Interviewer: The binder covers a helix, the neighbouring strands and the C-terminal tail of its target, the regulator of ribonuclease activity B domain-containing protein from Rhodohalobacter barkolensis.

The target sequence is: MKESPMDPIITNINREILEFIEQLDSDPDVERIITFWFYSNSEENIYRLAHHLQELSMKIGYCGKSCSDTHKYILISIKRLRPKIEMMNNLCTYFNEIAGRYDVAYDGWETQVEP

The starting design, a 94-residue minibinder, is: KAKKLKKIIEKFIKKDSPVTDEELFEIFKFVKDLILHDDDDLEELKDILEEFLKKFPKLDFENSSDRYYYRLFNMALNVIRRRLKRKIEIEKKN

Modelled complex:
């Protein structure tokens, strides 16, 4: 079985986000609403990815035109989870692979850091 | 302290080459330190970060690490915005 190693920069970014939460939130070990961000200049490809994520029972927060001139279409999916470093690293690998099948860029994740 | 951050950002943006991951990390750690110390220059810090994020396409936005750093900086900016909103709301009650 072939496995791609995790990009160290992505691991570092995920660690920084989790550290930011821990330093600013009095109760960092709770479920949070996590947004996952995807971009494409292809309307067809972004909607195809959105349908695939819906088939996987993921909630779609938004799919449509972006306000950006450089990224015409945006897809935001939502998941409620307790973010742990191994899980977020695995999700990054997973979303990069799935988005890549549709020629869509995975842009990372956000959550509200300070309540 | 926010003036020092502005000088650091200007130094990295003015050079002839793209901003490196190490430079982005240095900027973020400085921003986080200012947030953790609950600095009185939050309005100035907000303005500096908003200006920085507007210029992010110049930092090679098609690079995947730049996109991930954008999310990180955006989360930091949202913390600053929420603190400023709370400060304004408290001042209205007084």
């Amino acid at each position: 079985m072939k496995e791609s190693p995790m990009d160290p920069i992505i691991t570092n970014i995920n660690r920084e986000i989790l550290e930011f939460i821990e330093q600013l939130d009095s109760d960092p070990d709770v479920e949070r609403i996590i947004t996952f961000w995807f971009y494409s200049n292809s309307e067809e490809n972004i909607y195809r990815l959105a349908h695939h994520l819906q088939e996987l029972s993921m909630k779609i927060g938004y799919c449509g035109k972006s306000c950006s001139d450089t990224h015409k279409y945006i897809l935001i999916s939502i998941k409620r989870l307790r973010p742990k470093i191994e899980m977020m690293n695995n999700l990054c690998t997973y979303f990069n692979e799935i988005a890549g099948r549709y020629d869509v860029a995975y842009d990372g994740w956000e959550t509200q850091v300070e309540p | 302290k926010a003036k020092k951050l502005k000088k650091i950002i200007e130094k990295f943006i003015k050079k002839d080459s793209p901003v490196t991951d190490e430079e982005l990390f240095e900027i973020f750690k400085f921003v986080k330190d200012l947030i953790l110390h609950d600095d009185d220059d939050l309005e100035e810090l907000k303005d500096i970060l908003e200006e920085f994020l507007k210029k992010f396409p110049k930092l090679d936005f098609e690079n995947s690490s730049d996109r991930y750093y954008y999310r990180l900086f955006n989360m930091a900016l949202n913390v600053i915005r929420r603190r400023l909103k709370r400060k304004i709301e408290i001042e209205k009650k007084n």

How do they meet?

Designer: The binder's second helix lies against the target helix, while its fourth reaches across that helix, the strands and the tail. All structures and changes in binding here are computed predictions, not measurements.

Interviewer: How would R71K change the binder's engagement with the target?

Designer: It is predicted to weaken engagement greatly. Arg71, on the binder's fourth helix, rests against target Trp37, Gly108 and Glu110, hydrogen-bonds to Tyr39, and forms salt bridges with Asp107 and Glu110. Lysine keeps the charge but loses the Gly108 contact, the Tyr39 bond and the Glu110 bridge. Its single amine probably cannot replace arginine's broad, flat guanidinium group.

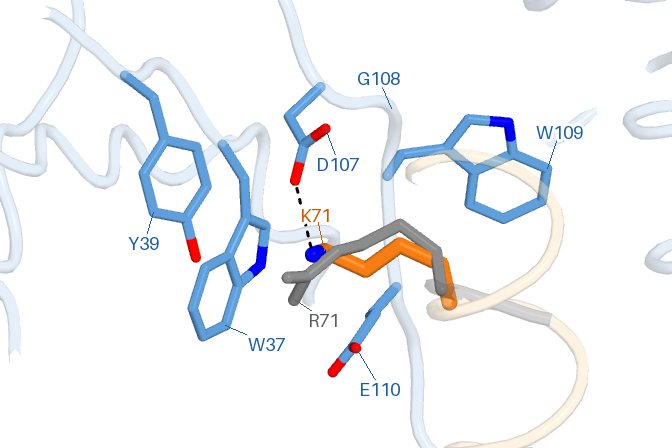
R71K, with the old side chain in grey, the new in orange, and target Trp37, Tyr39, Asp107 and Glu110 in blue. Each close-up shows one of several predicted models, with close polar atoms joined by dashes; a bond that most other predictions lack is treated as absent in the text.

Interviewer: Does N63F improve complementarity at the interface?

Designer: Yes, predicted binding improves. Asn63 sits in a binder loop and has no stable contact with the target, whereas phenylalanine reaches target Ile9. Covering that hydrophobic side chain plausibly explains the gain. This variant becomes the best design so far.

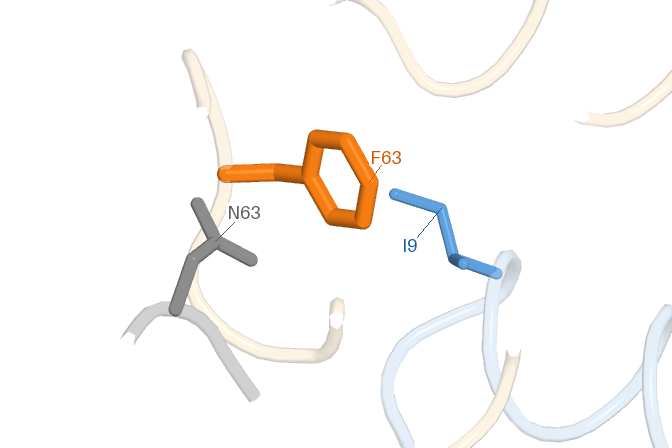
N63F beside target Ile9, with the old binder laid onto the new pose.

Interviewer: With Phe63 in the binder, does R71K favour binding or disfavour it?

Designer: It strongly disfavours binding in the prediction. No reliable pose emerges, so the lysine's contacts are unknown. The added loop contact apparently cannot make up for disturbing the arginine's network around target Trp37, Tyr39 and Glu110.

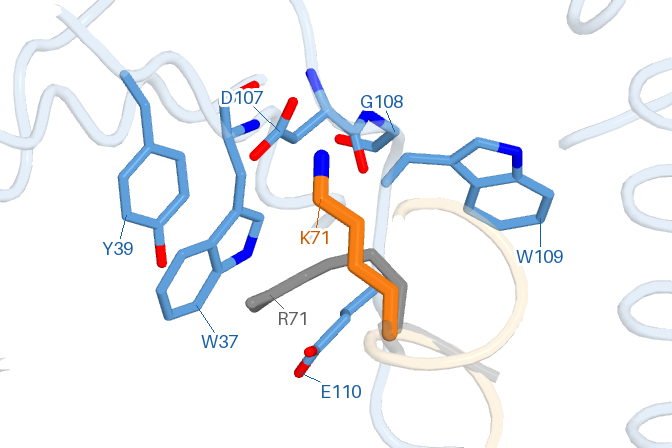
R71K laid onto the earlier design's pose, near target Trp37, Tyr39, Asp107 and Glu110.

Interviewer: What would R67L do to engagement?

Designer: It is expected to weaken it. Arg67, on the binder's fourth helix, hydrogen-bonds to target Tyr39 and pairs with Asp107. Leucine still touches both but can make neither polar interaction, which suggests that packing alone serves this spot less well.

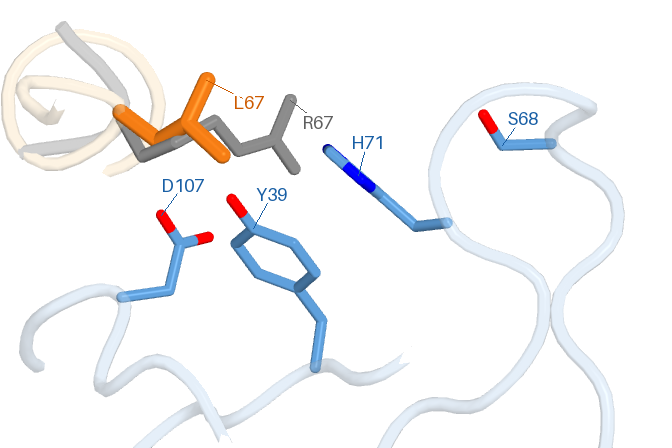
R67L beside target Tyr39 and Asp107.

Interviewer: Does F28R+K58H make the surfaces more complementary?

Designer: No, computed binding is far worse. Phe28, on the binder's second helix, lies against target Phe20, while Lys58, on its third, only grazes target Asp69. The variant cannot be placed with confidence. Putting a charge beside an aromatic ring is a likely cost, but the edits are not separated.

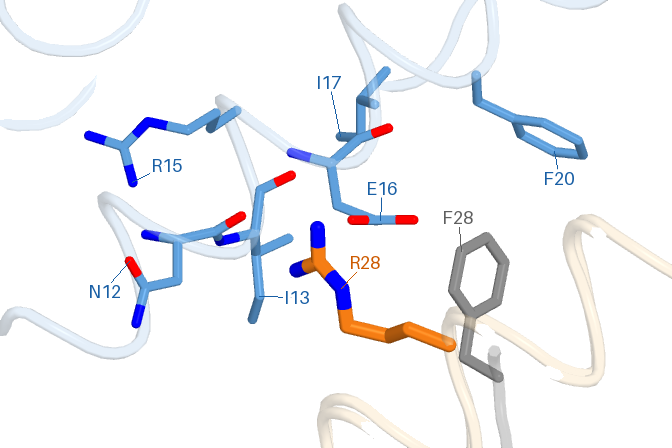
F28R laid onto the earlier design's pose, near target Ile13, Glu16, Ile17 and Phe20.

Interviewer: Is binding favoured or disfavoured by L36A+R71N?

Designer: Heavily disfavoured, by prediction, and the pose is uncertain. Binder Leu36, on the second helix, covers target Gln23 and Leu24, and alanine offers much less surface. Asparagine is neutral and shorter than binder Arg71, so it cannot form the salt bridge to target Glu110. Either edit, or both, could be responsible.

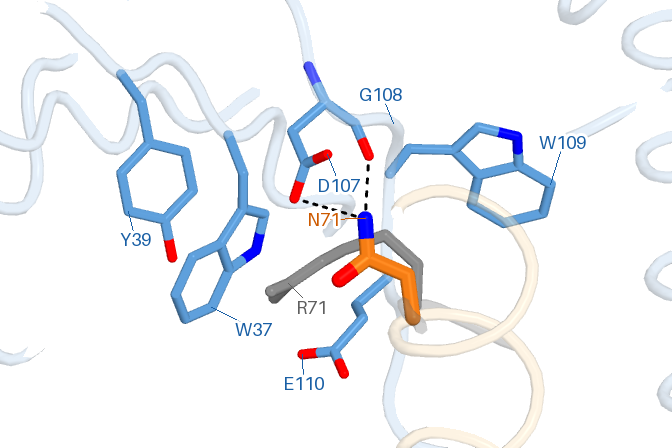
R71N among target Trp37, Tyr39, Asp107 and Glu110.

Interviewer: How would Y68I alter engagement?

Designer: Modelled engagement falls sharply. Tyr68, on the binder's fourth helix, spans target Ile10, Ile13, Cys92 and the strand from Tyr106 to Gly108, and hydrogen-bonds to Asn96. Isoleucine keeps only the Ile10 and Ile13 contacts. The short, branched side chain seems unable to reach the strand.

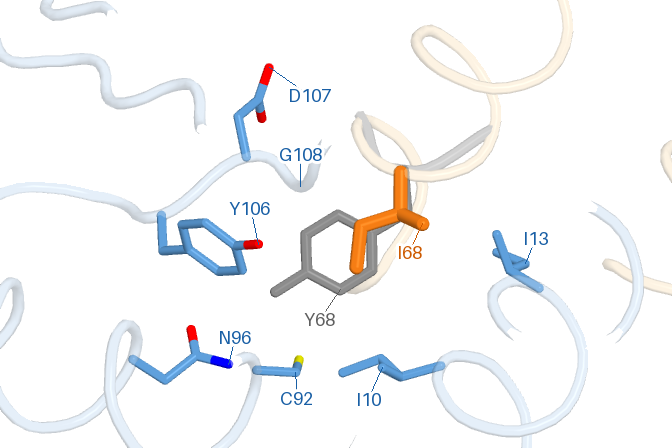
Y68I with target Ile10, Ile13, Asn96 and Tyr106 to Gly108.

Interviewer: Does F25S+K32H improve the fit to the target?

Designer: Yes, binding is predicted to improve. Both edits lie on the binder's second helix. Where Phe25 leans on target Glu16, serine hydrogen-bonds to it, a more natural match for a carboxylate. Binder His32 gives up lysine's salt bridges to target Glu16 and Glu19 but keeps the Phe20 contact and the Gln23 hydrogen bond. Binder Tyr69 also gains a hydrogen bond to target Glu16. Neither edit can take sole credit, and both join N63F in the best design so far.

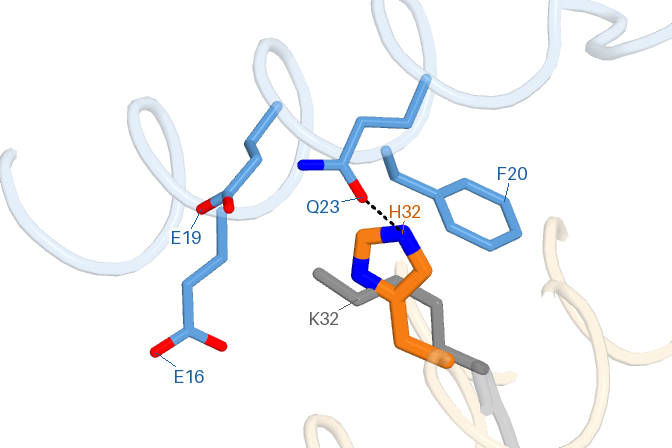
K32H beside target Glu16, Glu19, Phe20 and Gln23.

Interviewer: Does H32G+L36M favour binding or disfavour it?

Designer: It disfavours predicted binding. Glycine loses the histidine's hydrogen bond to target Gln23 and only brushes Phe20, while methionine retains leucine's contacts with target Gln23 and Leu24. Glycine also tends to destabilise helices, making it the likelier cause, though the pair leaves that open.

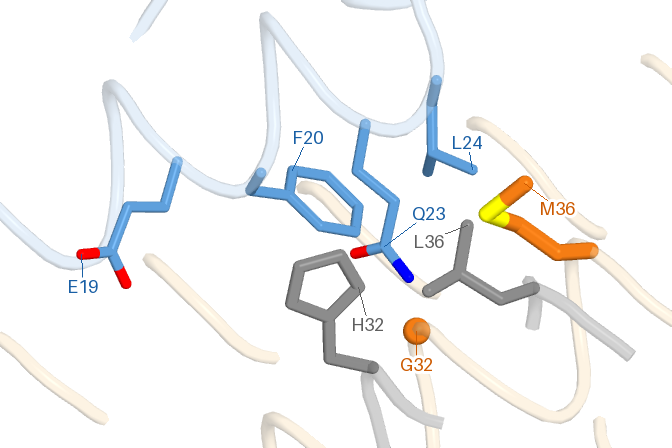
H32G+L36M with target Glu19, Phe20, Gln23 and Leu24.

Interviewer: How would engagement respond to R86L?

Designer: It weakens in the prediction. Arg86, far along the binder's fourth helix, hydrogen-bonds to the backbone of target Pro115. Leucine's side chain cannot donate that bond and finds no lasting contact. Binder Arg82 also replaces Arg83 as the partner of target Glu114, so the effect may spread along the tail.

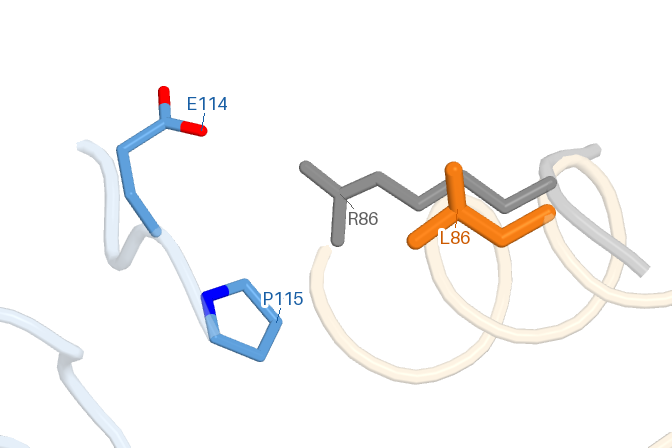
R86L near target Glu114 and Pro115.

Interviewer: Does R83K improve complementarity?

Designer: No, computed binding worsens. Binder Arg83 forms a salt bridge with target Glu114, but lysine settles against Pro115 instead. Binder Arg82 picks up a bridge to that glutamate, apparently without making good the loss. Side-chain geometry seems to matter as well as charge.

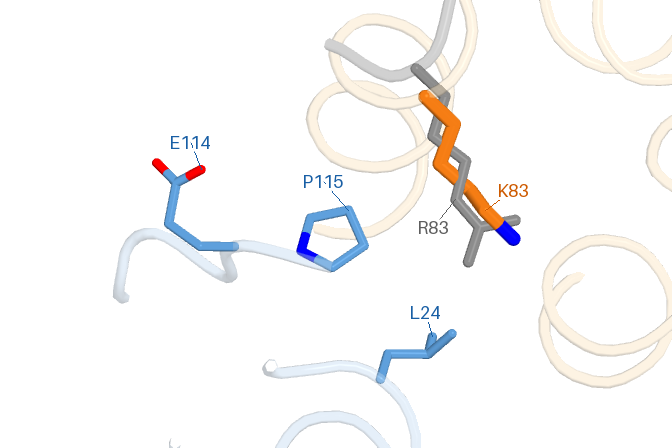
R83K with target Leu24, Glu114 and Pro115.

Interviewer: Does Y68Q favour or disfavour binding?

Designer: Neither, it seems, as predicted binding is about the same. Glutamine loses tyrosine's contact with target Ile10 and its bond to Asn96, but still lies along Tyr106 to Gly108 and hydrogen-bonds to the Tyr106 backbone. Set beside the isoleucine variant, this suggests that reaching the strand matters more than having a ring. The best design so far keeps tyrosine.

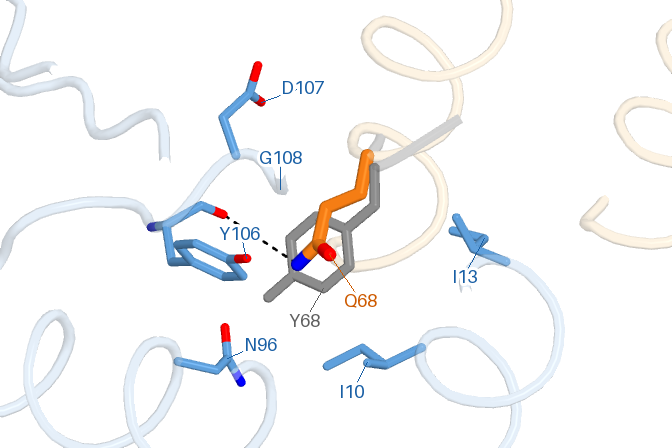
Y68Q with target Ile10, Asn96 and Tyr106 to Gly108.

Interviewer: How would L72Q change the binder's engagement?

Designer: It is predicted to weaken it severely. Leu72, on the binder's fourth helix, nestles against target Glu16 and Ile17, and with glutamine there is no dependable pose. A polar amide is probably costly to bury against isoleucine, whose side chain offers no hydrogen bond.

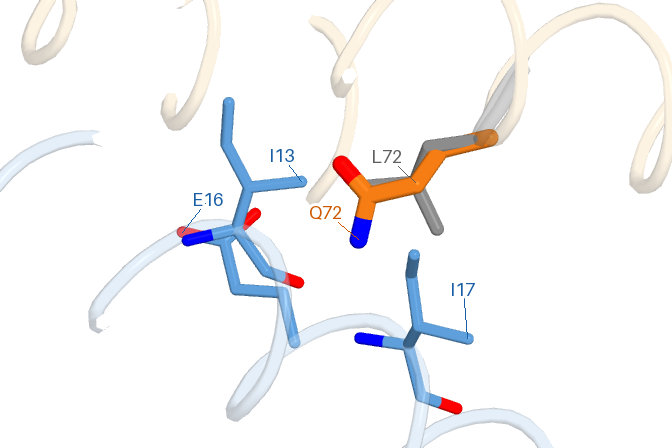
L72Q laid onto the earlier design's pose, near target Ile13, Glu16 and Ile17.

Interviewer: Does F28H+R71K give a more complementary interface?

Designer: No, modelled binding is much worse. Binder Phe28 touches target Glu16 and Phe20, but histidine holds neither. Of binder Arg71's network, lysine retains only the contact with target Trp37. R71K is already damaging alone in earlier designs, so the histidine's share is unclear.

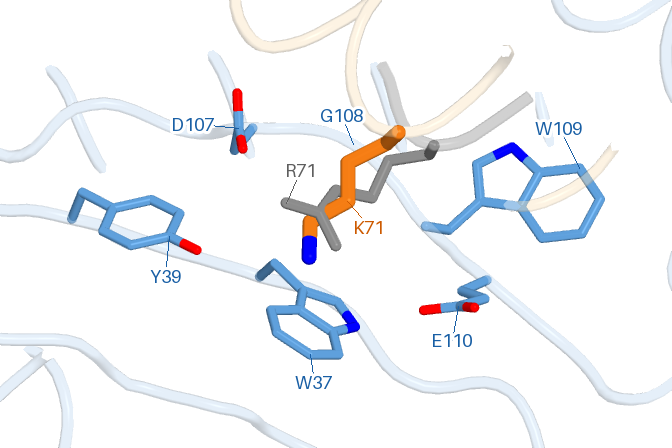
R71K among target Trp37, Tyr39 and Asp107 to Glu110.

Interviewer: Would D66E+M75Q work for binding or against it?

Designer: Strongly against, by prediction, with no trustworthy pose. On the binder's fourth helix, Asp66 hardly meets target Ile9, whereas binder Met75 fits against target Ile17, Glu110 and Thr111. Making that packed methionine polar looks more disruptive than lengthening a peripheral acid, but neither edit is isolated.

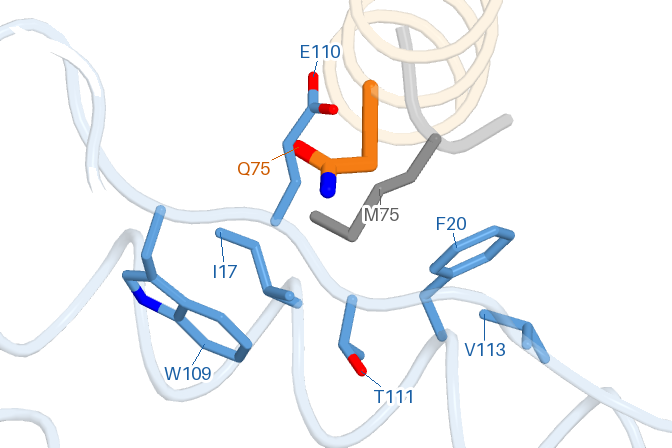
M75Q near target Ile17, Phe20, Glu110 and Thr111.

Interviewer: What would M75L+R83M do to engagement?

Designer: Expected engagement drops steeply. Binder Leu75 keeps target Ile17 but trades Glu110 and Thr111 for Phe20 and Val113. Binder Met83 rests on target Pro115 and cannot form arginine's salt bridge to Glu114. Both the shifted packing and the lost charge may contribute.

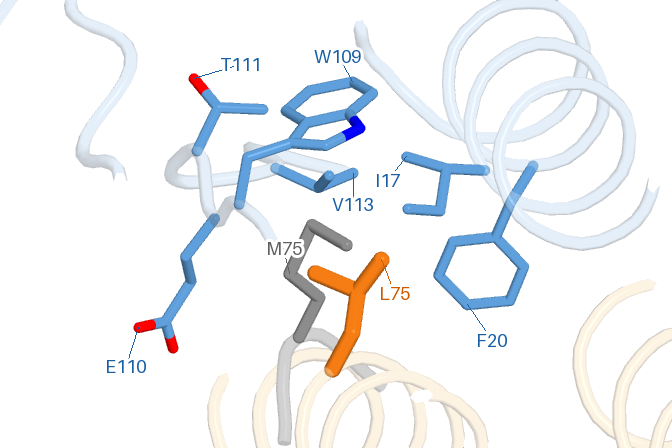
M75L with target Ile17, Phe20, Glu110, Thr111 and Val113.

Interviewer: Does L36Q improve complementarity with the target?

Designer: No, predicted binding is far worse, and the variant's placement is unresolved. Binder Leu36 sits against target Gln23 and Leu24. Glutamine has similar bulk but is polar, so this position probably needs a hydrophobic surface, consistent with methionine keeping those contacts earlier.

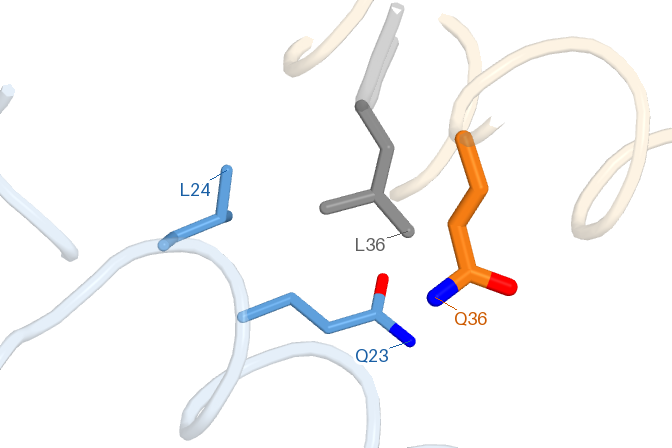
L36Q laid onto the earlier design's pose, beside target Gln23 and Leu24.

Interviewer: Which design is best overall?

Designer: The one carrying F25S+K32H+N63F. It is predicted to bind far better than the starting design, and its interface is modelled with confidence.

Its sequence is: KAKKLKKIIEKFIKKDSPVTDEELSEIFKFVHDLILHDDDDLEELKDILEEFLKKFPKLDFEFSSDRYYYRLFNMALNVIRRRLKRKIEIEKKN

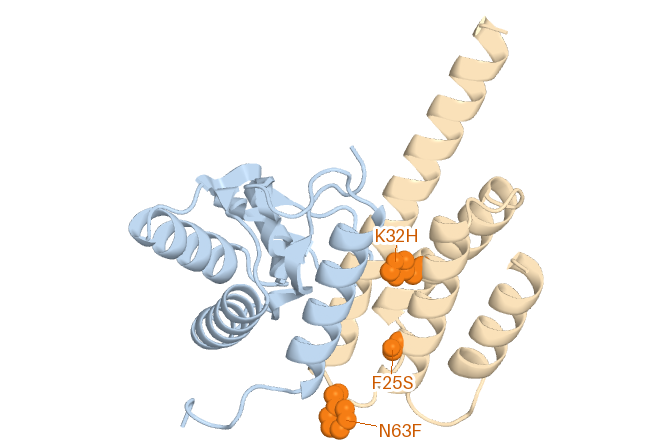
The final complex, with the target in pale blue, the binder in pale orange and the side chains changed by F25S+K32H+N63F as orange spheres.

Interviewer: What does this target want from a binder?

Designer: The predictions favour hydrophobic cover for the target helix at Ile17, Phe20 and Leu24, supplied by binder residues including Phe28, Leu36, Leu72 and Met75. The evidence is clearest for the two leucines, where glutamine alone is very damaging. Binder Phe63 extends that cover to target Ile9, while binder Ser25 and His32, favoured as a pair, offer hydrogen bonds to target Glu16 and Gln23.

Along the target's strands and tail, the predictions favour long side chains that donate hydrogen bonds. That means arginine at binder position 71 above all, arginines at 67, 83 and 86, and a residue at 68 that reaches the strand, as tyrosine and glutamine do. They argue against making the hydrophobic contacts polar, putting isoleucine at 68, replacing these arginines with hydrophobic residues, or assuming that lysine can stand in for arginine because the charge is the same.